Q: A binder for this DUF6265 family protein must cover a surface of strands and loops where methionines and aromatic rings lie beside charged side chains. How can it bury the greasy parts while giving the polar ones partners?

The target sequence is: MLRFLLLGLSLSSLAGTALAQDVDWRNITPRLEGCWHGTGMGGVVSECWLVADNGRADGMFLMRQKDAPTFAEIITIDAFDDGVEMRLKHVNADMTGWEEKDKYTRFRFLSAEADRLNFKGLSLIFVGDDRLETELMMTFGDGEPRMVPFSFTRTATVNPPAAPPEKEAD

The starting minibinder, 68 residues long, is: MSNFDFLSSVLQEFIEGVKDSGSEYDKAMELLKKMDEKELQKLMIRILNHEEPITASDLLDIMRDVMK

The predicted pose of the binder on its target:
């Protein structure tokens, strides 16, 4: 009798390491709602999102260098005819676009977890209620992936304060 | 600081990912120095939208195509 109970406990311990289950991305995008301020690629970044009741997210990203905007992104996350993806266009400070008129940049959706949205080449990672880490992965052939991080903190304002001294950013 | 300086720096870091490709790395760095801001923007878009890993040969083909 006792020997079988000990075996059961051992198996339960192994079962307790079950793989994380995917969640509905529509339940995770609401965590983007509002505005974020942060740093990445040597610049100061701002990002704001509006999330609909059905989980569609629409946002804007702004990169600034020494108090001047370098470019912005208009971003959406939704289910399209060919699947769930993040789509965006880049716009210069003078409103000229990078992508052709009918083209966009996209990241195909892979999976969602309670604190994470994974797209092909881009992950959004929520750390508590007030921090967001993004990871842009760039891979050459069989080479090591290169990770480009952005780090955000939730803010009440879309107009960030003056950038901190550059030597402190990293 | 101009968009050109920013894009050039970012793309230079990206190209360093093929540094083990020898002569192809040298050619990519040489081409990068000749690109203007609009060409750098097009290159960035091509890299971001590439669904498969980019080989050094792919990168050179993309750069030449963008510079046409």
């Amino acid at each position: 009798m006792l020997r079988f109970l000990l075996l059961g406990l051992s198996l339960s311990s192994l079962a307790g390491t079950a793989l994380a289950q995917d969640v509905d991305w529509r339940n995770i995008t609401p965590r983007l709602e509002g505005c974020w301020h942060g740093t990445g690629m040597g610049g100061v970044v701002s990002e704001c999102w509006l999330v609909a009741d059905n989980g569609r997210a629409d946002g804007m990203f702004l990169m600034r260098q020494k108090d001047a905007p370098t470019f912005a992104e208009i971003i959406t996350i939704d289910a399209f005819d060919d699947g769930v993806e993040m789509r965006l266009k880049h716009v210069n400070a003078d409103m000229t676009g990078w992508e052709e008129k009918d083209k966009y940049t996209r990241f195909r959706f892979l999976s969602a977890e309670a604190d994470r949205l994974n797209f092909k080449g881009l992950s959004l990672i929520f750390v508590g209620d007030d921090r967001l880490e993004t990871e842009l992965m760039m891979t050459f052939g069989d080479g090591e992936p290169r990770m480009v991080p952005f780090s955000f903190t939730r803010t009440a304002t879309v107009n960030p304060p003056a950038a901190p001294p550059e030597k402190e950013a990293d | 600081m101009s968009n050109f300086d920013f894009l050039s720096s970012v793309l230079q870091e990206f190209i360093e990912g093929v540094k083990d490709s020898g002569s192809e790395y040298d050619k990519a760095m040489e081409l990068l120095k000749k690109m203007d801001e609009k060409e750098l923007q097009k290159l960035m878009i091509r890299i971001l939208n590439h669904e498969e890993p980019i080989t050094a040969s792919d990168l050179l083909d993309i750069m030449r195509d963008v510079m046409k």

A: It approaches with its first and third helices and a loop. All structures and binding effects described here are computed, and none is measured. Each step mutates the binder's running best, initially this starting design.

Q: Binder Gly17 grazes target Phe140 and Arg146, and binder Met44 rests on target Trp98. Would valine in place of Gly17 and tyrosine in place of Met44 be a step backward?

A: No, the prediction is more like standing still, so neither is kept. Val17 packs against target Phe140 and Arg146, and Tyr44 reaches target Met41 as well as Trp98. The added contact brings no evident benefit.

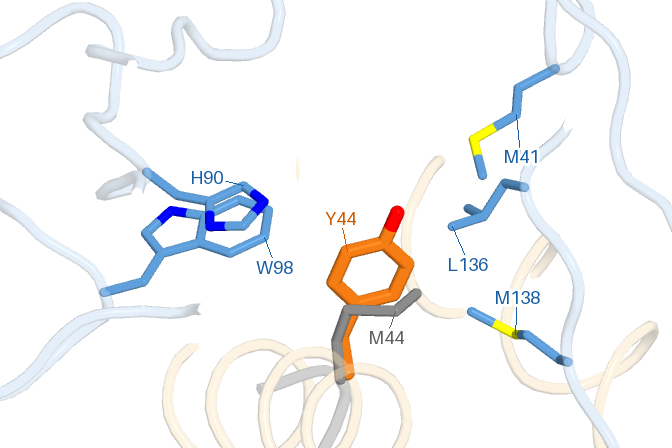
Tyrosine in place of binder Met44 near target Met41 and Trp98, with the old side chain gray, the new one orange and target residues blue. Dashes in these pictures mark polar contacts in a single prediction; some don't hold up in repeat predictions, and the text doesn't count them.

Q: Binder Ile47 has no steady partner. Does binding survive methionine in place of Ile47, again with valine in place of Gly17?

A: Yes, predicted binding is about the same, and the running best stays. Met47 meets target Met138 and Phe140, and Val17 meets Phe140. Binder Phe14 trades that ring for target Val148, so packing may simply be redistributed.

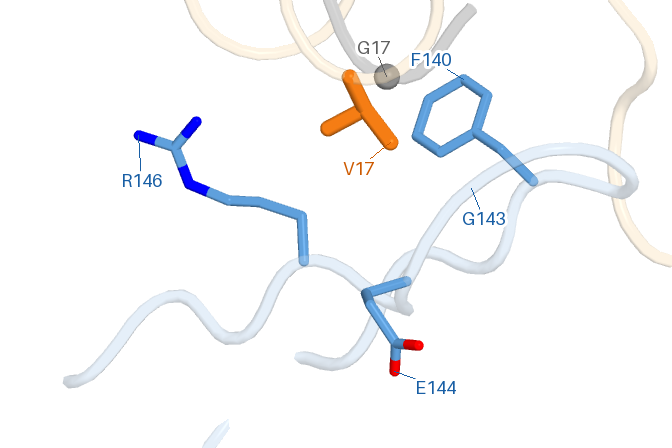
Valine in place of binder Gly17, near target Phe140 and Arg146.

Q: Binder Glu16 brushes target Arg146, while binder Glu51 forms salt bridges with target Arg106 and Arg108. Do glutamine in place of Glu16 and asparagine in place of Glu51 impair binding?

A: Yes, modelled binding is impaired. Gln16 still brushes Arg146, but Asn51 only skims target Lys120. The lost salt bridges are the likely cost, though both mutations remove a negative charge.

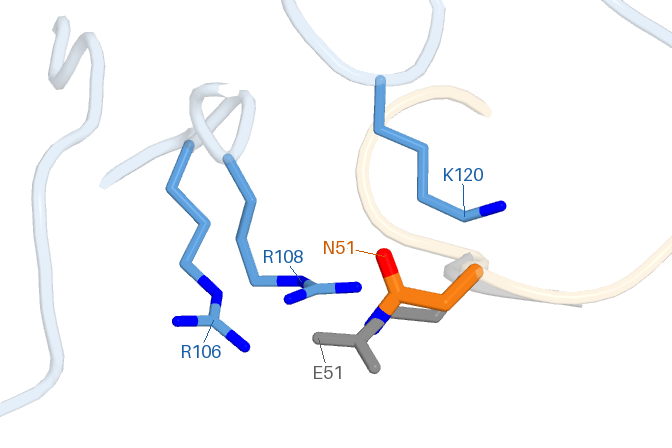
Asparagine in place of binder Glu51, near target Arg106, Arg108 and Lys120.

Q: Binder Leu7 leans on target Trp98. Binder Ile54 touches target Phe140 and makes backbone hydrogen bonds with target Thr139 and Gly141. Would serine in place of Leu7 and glutamine in place of Ile54 be a step backward?

A: Yes, predicted binding worsens greatly, and no reliable bound arrangement emerges. Making two hydrophobic contacts polar plausibly removes too much packing.

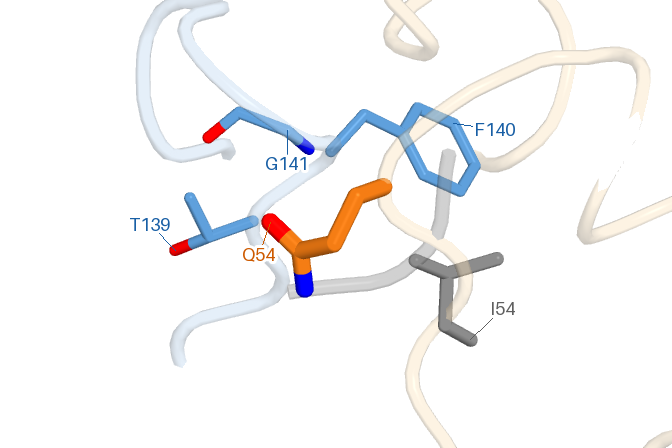
Glutamine in place of binder Ile54, overlaid on the earlier pose beside target Thr139, Phe140 and Gly141.

Q: Binder Glu13 has a backbone hydrogen bond to target Arg146. Does binding survive arginine in place of Glu13, plus phenylalanine in place of Leu7 against target Trp98?

A: No, it is predicted to weaken sharply, and the binder cannot be placed with confidence. Arg13 may repel Arg146, or Phe7 may crowd Trp98.

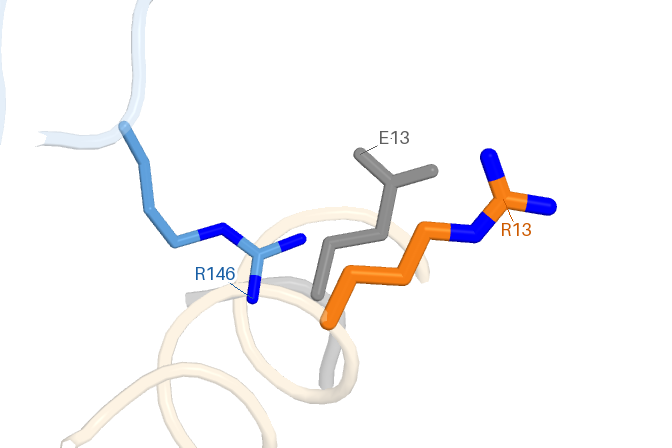
Arginine in place of binder Glu13, overlaid on the earlier pose beside target Arg146.

Q: Binder Leu7 and Met44 both touch target Trp98. Do asparagine in place of Leu7 and leucine in place of Met44 impair binding?

A: Yes, computed binding suffers. Both new residues still touch Trp98, so the contacts alone do not explain it. A polar amide or a branched leucine may suit the ring less well.

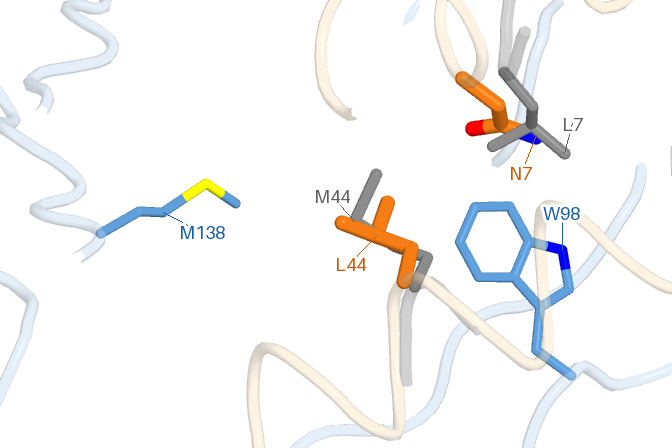
Leucine in place of binder Met44 and asparagine in place of Leu7, near target Trp98 and Met138.

Q: Binder Val10 touches target Met41, and binder Gln41 hydrogen-bonds to target Asn92 while lying against Trp98. Would leucine in place of Val10 and phenylalanine in place of Gln41 set the binder back?

A: Yes, predicted binding is far worse, with no trustworthy pose. Both side chains grow and may not fit, and phenylalanine cannot supply glutamine's hydrogen bond.

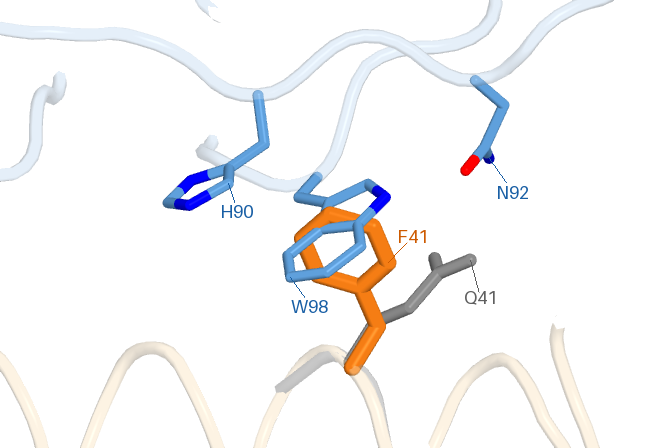
Phenylalanine in place of binder Gln41, overlaid on the earlier pose near target His90, Asn92 and Trp98.

Q: Binder Met1 has no lasting contact. Does binding survive phenylalanine in place of Met1, with lysine in place of Leu7 beside target Trp98?

A: No, it weakens in the model. Phe1 finds target Lys66, and Lys7 still lies against Trp98. Every replacement of Leu7 so far accompanies a loss, suggesting that leucine's size and greasiness suit this spot, although none is tested alone.

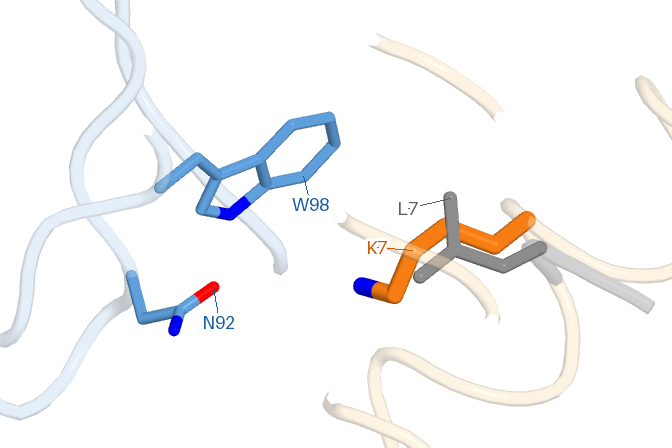
Lysine in place of binder Leu7, near target Asn92 and Trp98.

Q: Binder Asn3 touches target Thr70 and hydrogen-bonds to its backbone, and binder Leu48 meets target Leu136. Do serine in place of Asn3 and proline in place of Leu48 impair binding?

A: Yes, binding is expected to fall. Ser3 touches target Phe71, and Pro48 touches target Thr105 and Phe107. Binder Met44 loses target Trp98, and binder Asn49 loses Thr105, perhaps because proline distorts the third helix.

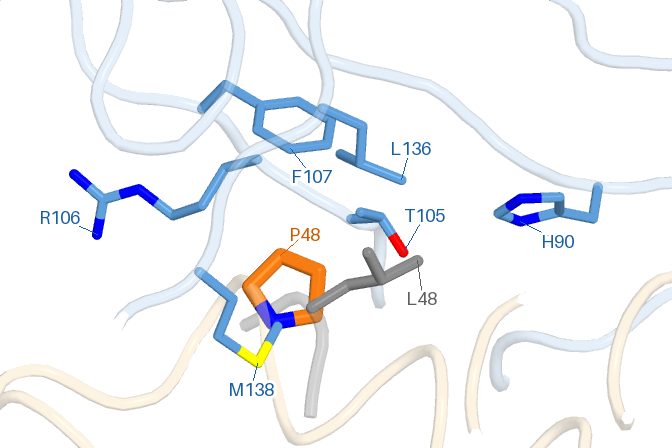
Proline in place of binder Leu48, near target Thr105, Phe107 and Leu136.

Q: Binder Ile45 sits against target Trp98 and Glu99, and binder Glu13 has its backbone bond to target Arg146. Would aspartate in place of Glu13 and valine in place of Ile45 be a step backward?

A: No, a predicted step forward, and both enter the running best. Asp13 and Val45 keep the same partners, so the contacts leave the gain unexplained. Shorter side chains of the same chemistry may fit more easily.

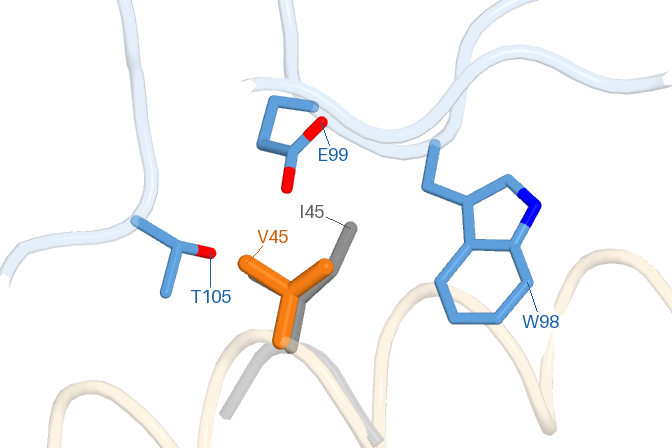
Valine in place of binder Ile45, near target Trp98, Glu99 and Thr105.

Q: Binder Ser2 skims target Pro69, and binder Gln41 engages target Asn92 and Trp98. Does binding survive aspartate in place of Ser2 and histidine in place of Gln41 intact?

A: No, modelled binding weakens. Asp2 has no steady partner, while His41 keeps both contacts and adds a hydrogen bond to Trp98. These contacts offer no clear reason for the loss.

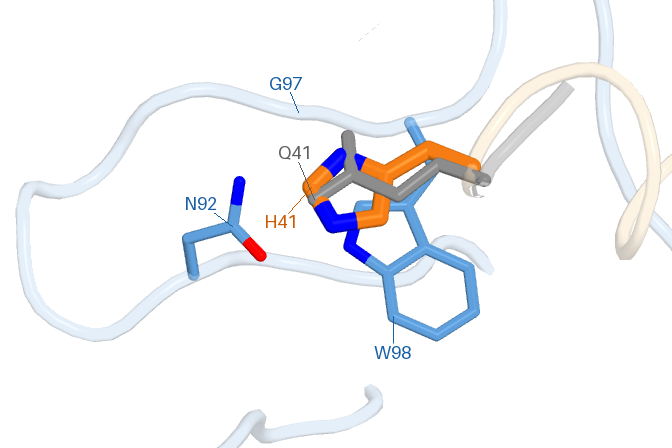
Histidine in place of binder Gln41, near target Asn92, Gly97 and Trp98.

Q: Binder Asn3 now only brushes target Pro69, Thr70, Phe71 and Asn92, and binder Phe4 has no stable contact. Do proline in place of Asn3 and lysine in place of Phe4 impair binding?

A: No, they improve predicted binding, and both are carried forward. Pro3 grazes Thr70 and Lys4 stays free. Binder Phe6 gains Thr70 and binder Asp13 gains a salt bridge to target Arg146, though binder Glu51 loses a backbone bond to target Lys120. Proline often suits a helix's first turn, and lysine suits solvent, so either could help.

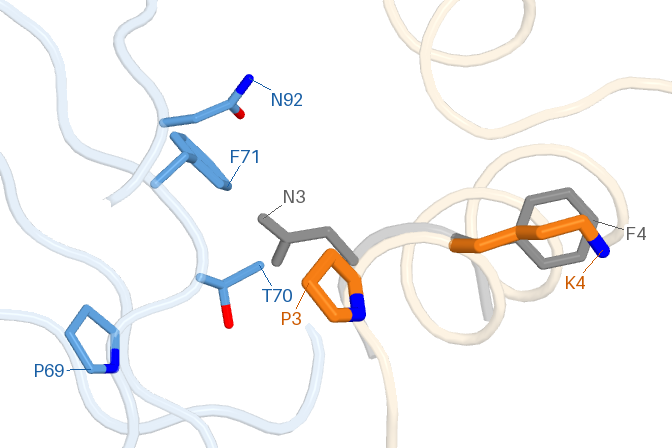
Proline in place of binder Asn3 and lysine in place of Phe4, near target Pro69, Thr70 and Phe71.

Q: In this running best, binder Ile47 rests on target Phe140, which binder Gly17 just grazes. Would valine in place of Gly17 and methionine in place of Ile47 now be a step backward?

A: No, computed binding stands about still, and the pair is not kept. Val17 reaches target Phe140, Gly143 and Arg146, and Met47 adds target Met138. Again, extra contacts do not translate into a gain.

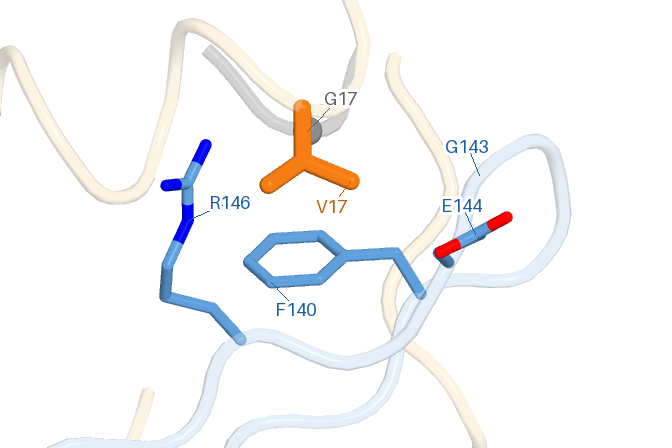
Valine in place of binder Gly17, near target Phe140, Gly143 and Arg146.

Q: Binder Val18 touches target Phe140, and binder Met44 touches target Trp98. Does binding survive phenylalanine in place of Val18 and tyrosine in place of Met44?

A: No, predicted binding drops steeply. Both keep their partners and Tyr44 adds target Met41, but binder Ile54 loses Phe140 and its backbone bond to target Thr139. Since Tyr44 is tolerated in the first step, Phe18 crowding the loop is the likelier cause.

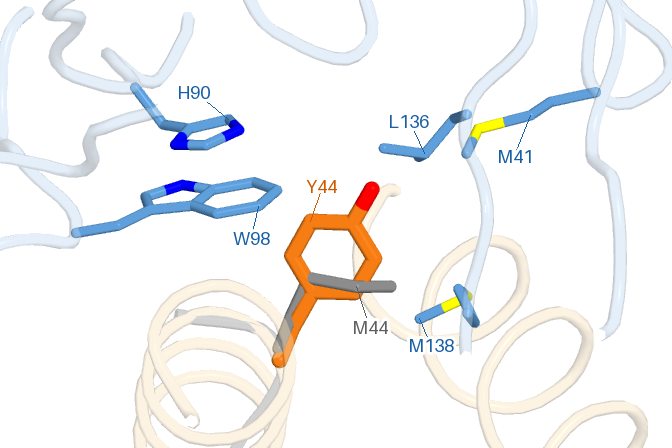
Tyrosine in place of binder Met44, near target Met41, His90 and Trp98.

Q: Binder Glu37 skims target Asn92, and binder Glu51 pairs with target Arg106 and Arg108. Does aspartate in place of both Glu37 and Glu51 impair binding?

A: Yes, the prediction is weaker binding. Asp37 has no steady contact. Asp51 keeps Arg108 and gains a backbone bond to target Lys120 but loses Arg106, perhaps for lack of reach. Binder Asp13 also loses its salt bridge.

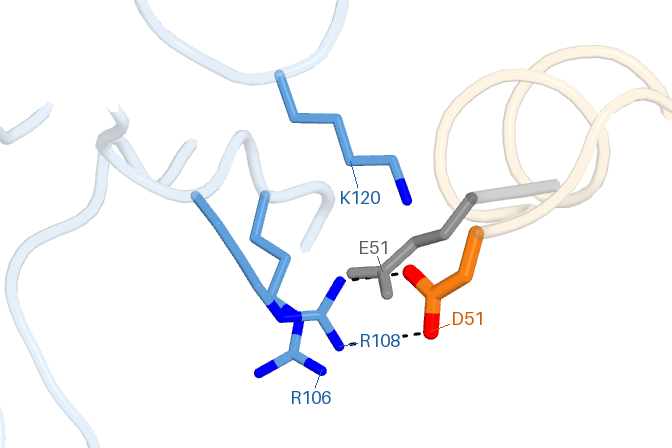
Aspartate in place of binder Glu51, near target Arg106, Arg108 and Lys120.

Q: Binder Phe14 contacts target Met138, Phe140 and Val148, and binder Ile47 shares Phe140. Would leucine in place of Phe14 and methionine in place of Ile47 be a step backward?

A: No, the model sees a step forward, and both join the running best. Leu14 keeps only Met138, while Met47 spans Met138 and Phe140. Binder Leu48 also gains Met138 and binder Glu51 engages target Lys120, though binder Asp13 loses its salt bridge. The smaller leucine may let methionine settle in, but neither mutation is isolated.

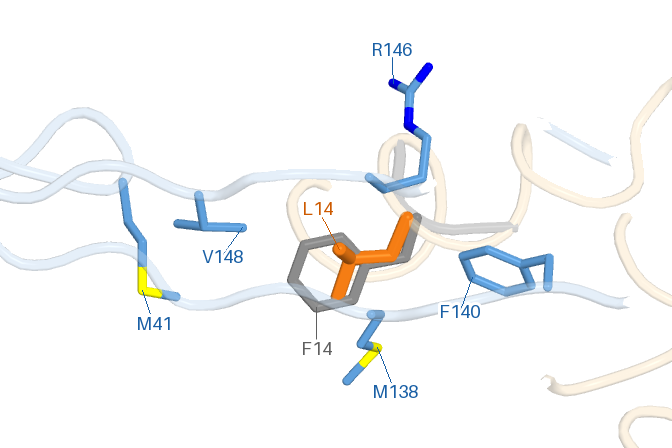
Leucine in place of binder Phe14, near target Met138, Phe140 and Val148.

Q: Binder Leu14 now rests on target Met138, and binder Glu37 still skims target Asn92. Does binding survive aspartate in place of Leu14 and asparagine in place of Glu37?

A: No, modelled binding weakens greatly and the binder shifts. Asp14 touches target Phe140 and pairs with target Arg146, while Asn37 has no steady partner. Binder Phe6 loses target Met63 and Gln65, and binder Leu7 loses target Trp98. A charge in this greasy patch probably pulls the first helix out of position.

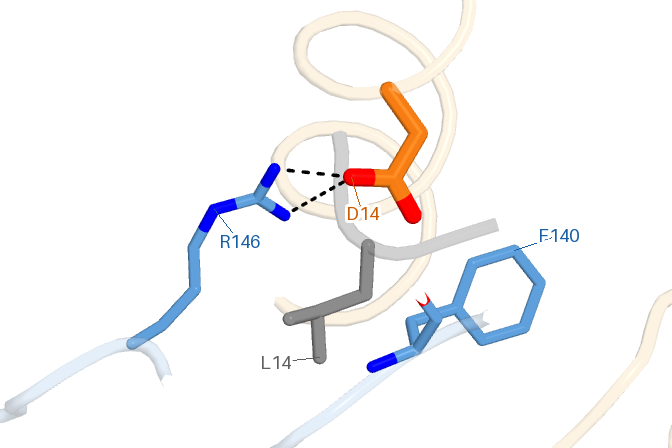
Aspartate in place of binder Leu14 near target Phe140 and Arg146, with the old binder overlaid on the new pose.

Q: Binder Phe6 lies against target Met41, Met63, Gln65 and Thr70. Does tryptophan in place of Phe6, with tyrosine in place of Glu37 beside target Asn92, impair binding?

A: No, predicted binding is left intact, and the running best is unchanged. Trp6 adds target Phe71 and a hydrogen bond to the backbone of target Met41, and Tyr37 hydrogen-bonds to Asn92. There seems to be room for larger rings but no net reward.

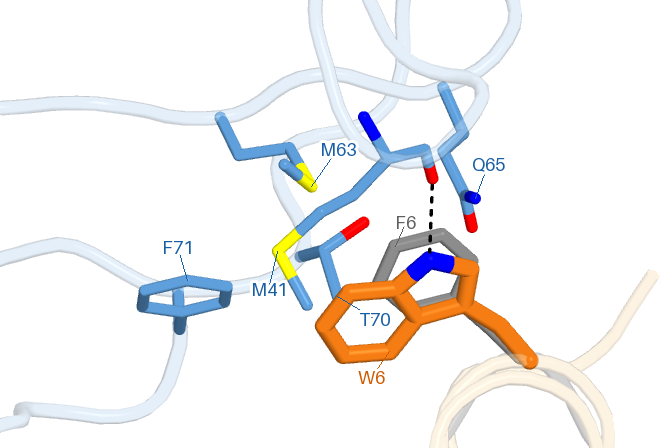
Tryptophan in place of binder Phe6, near target Met41, Met63 and Phe71.

Q: Binder Asn49 hydrogen-bonds to target Thr105 and the backbone of Arg106, and binder Glu51 pairs with target Arg106, Arg108 and Lys120. Would phenylalanine in place of Asn49 and lysine in place of Glu51 be a step backward?

A: Yes, computed binding worsens severely. Phe49 touches target Tyr104 and Thr105 without those hydrogen bonds, and Lys51 finds no steady partner. Losing this polar network and putting a positive charge by a basic patch probably both hurt.

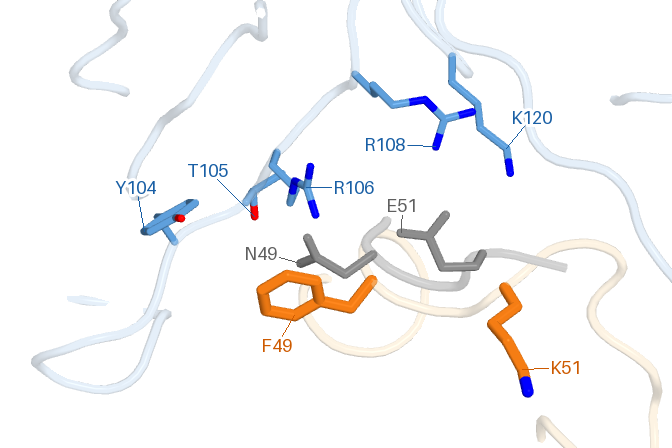
Phenylalanine in place of binder Asn49 and lysine in place of Glu51, near target Thr105, Arg106, Arg108 and Lys120.

Q: Which design comes out best overall?

A: It is the binder carrying Pro3, Lys4, Asp13, Leu14, Val45 and Met47. It is predicted to bind far better than the start, with a confidently modelled interface.

Its sequence is: MSPKDFLSSVLQDLIEGVKDSGSEYDKAMELLKKMDEKELQKLMVRMLNHEEPITASDLLDIMRDVMK

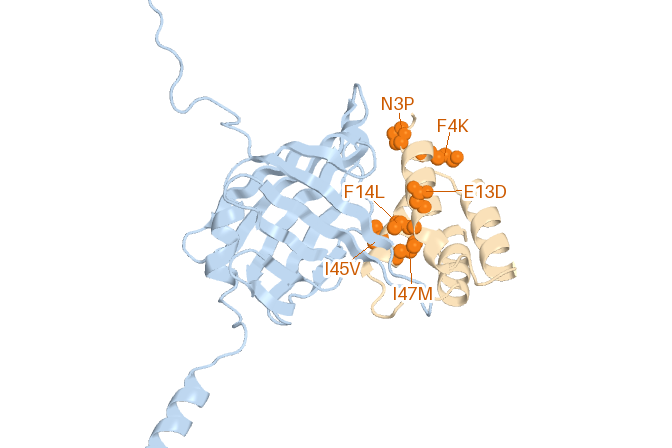
The whole final complex, with the target pale blue, the binder pale orange and side chains that differ from the start as orange spheres.

Q: What does this target want from a binder?

A: The predictions favor a hydrophobic center of mostly moderate size. Binder Leu7, Met44 and Val45 cover target Trp98, while binder Leu14, Val18, Met47 and Leu48 cover the patch around target Met138 and Phe140. Binder Val10 and an aromatic ring at position 6 meet target Met41.

Around that center, they favor specific polar partners: binder Gln41 for target Asn92, binder Asn49 for target Thr105, acidic binder residues 13 and 16 near target Arg146, and a full-length glutamate at binder position 51 for target Arg106, Arg108 and Lys120. Binder Ile54 pairs its backbone with target Thr139 and Gly141.

Because the mutations come in pairs, individual blame is an inference. Still, the predictions argue against replacing binder Leu7, adding bulk at 10, 18 or 41, putting a charge at 14 or proline at 48, making 54 polar, and reversing the charge at 13 or 51. They favor fit and matched chemistry over simply adding contacts.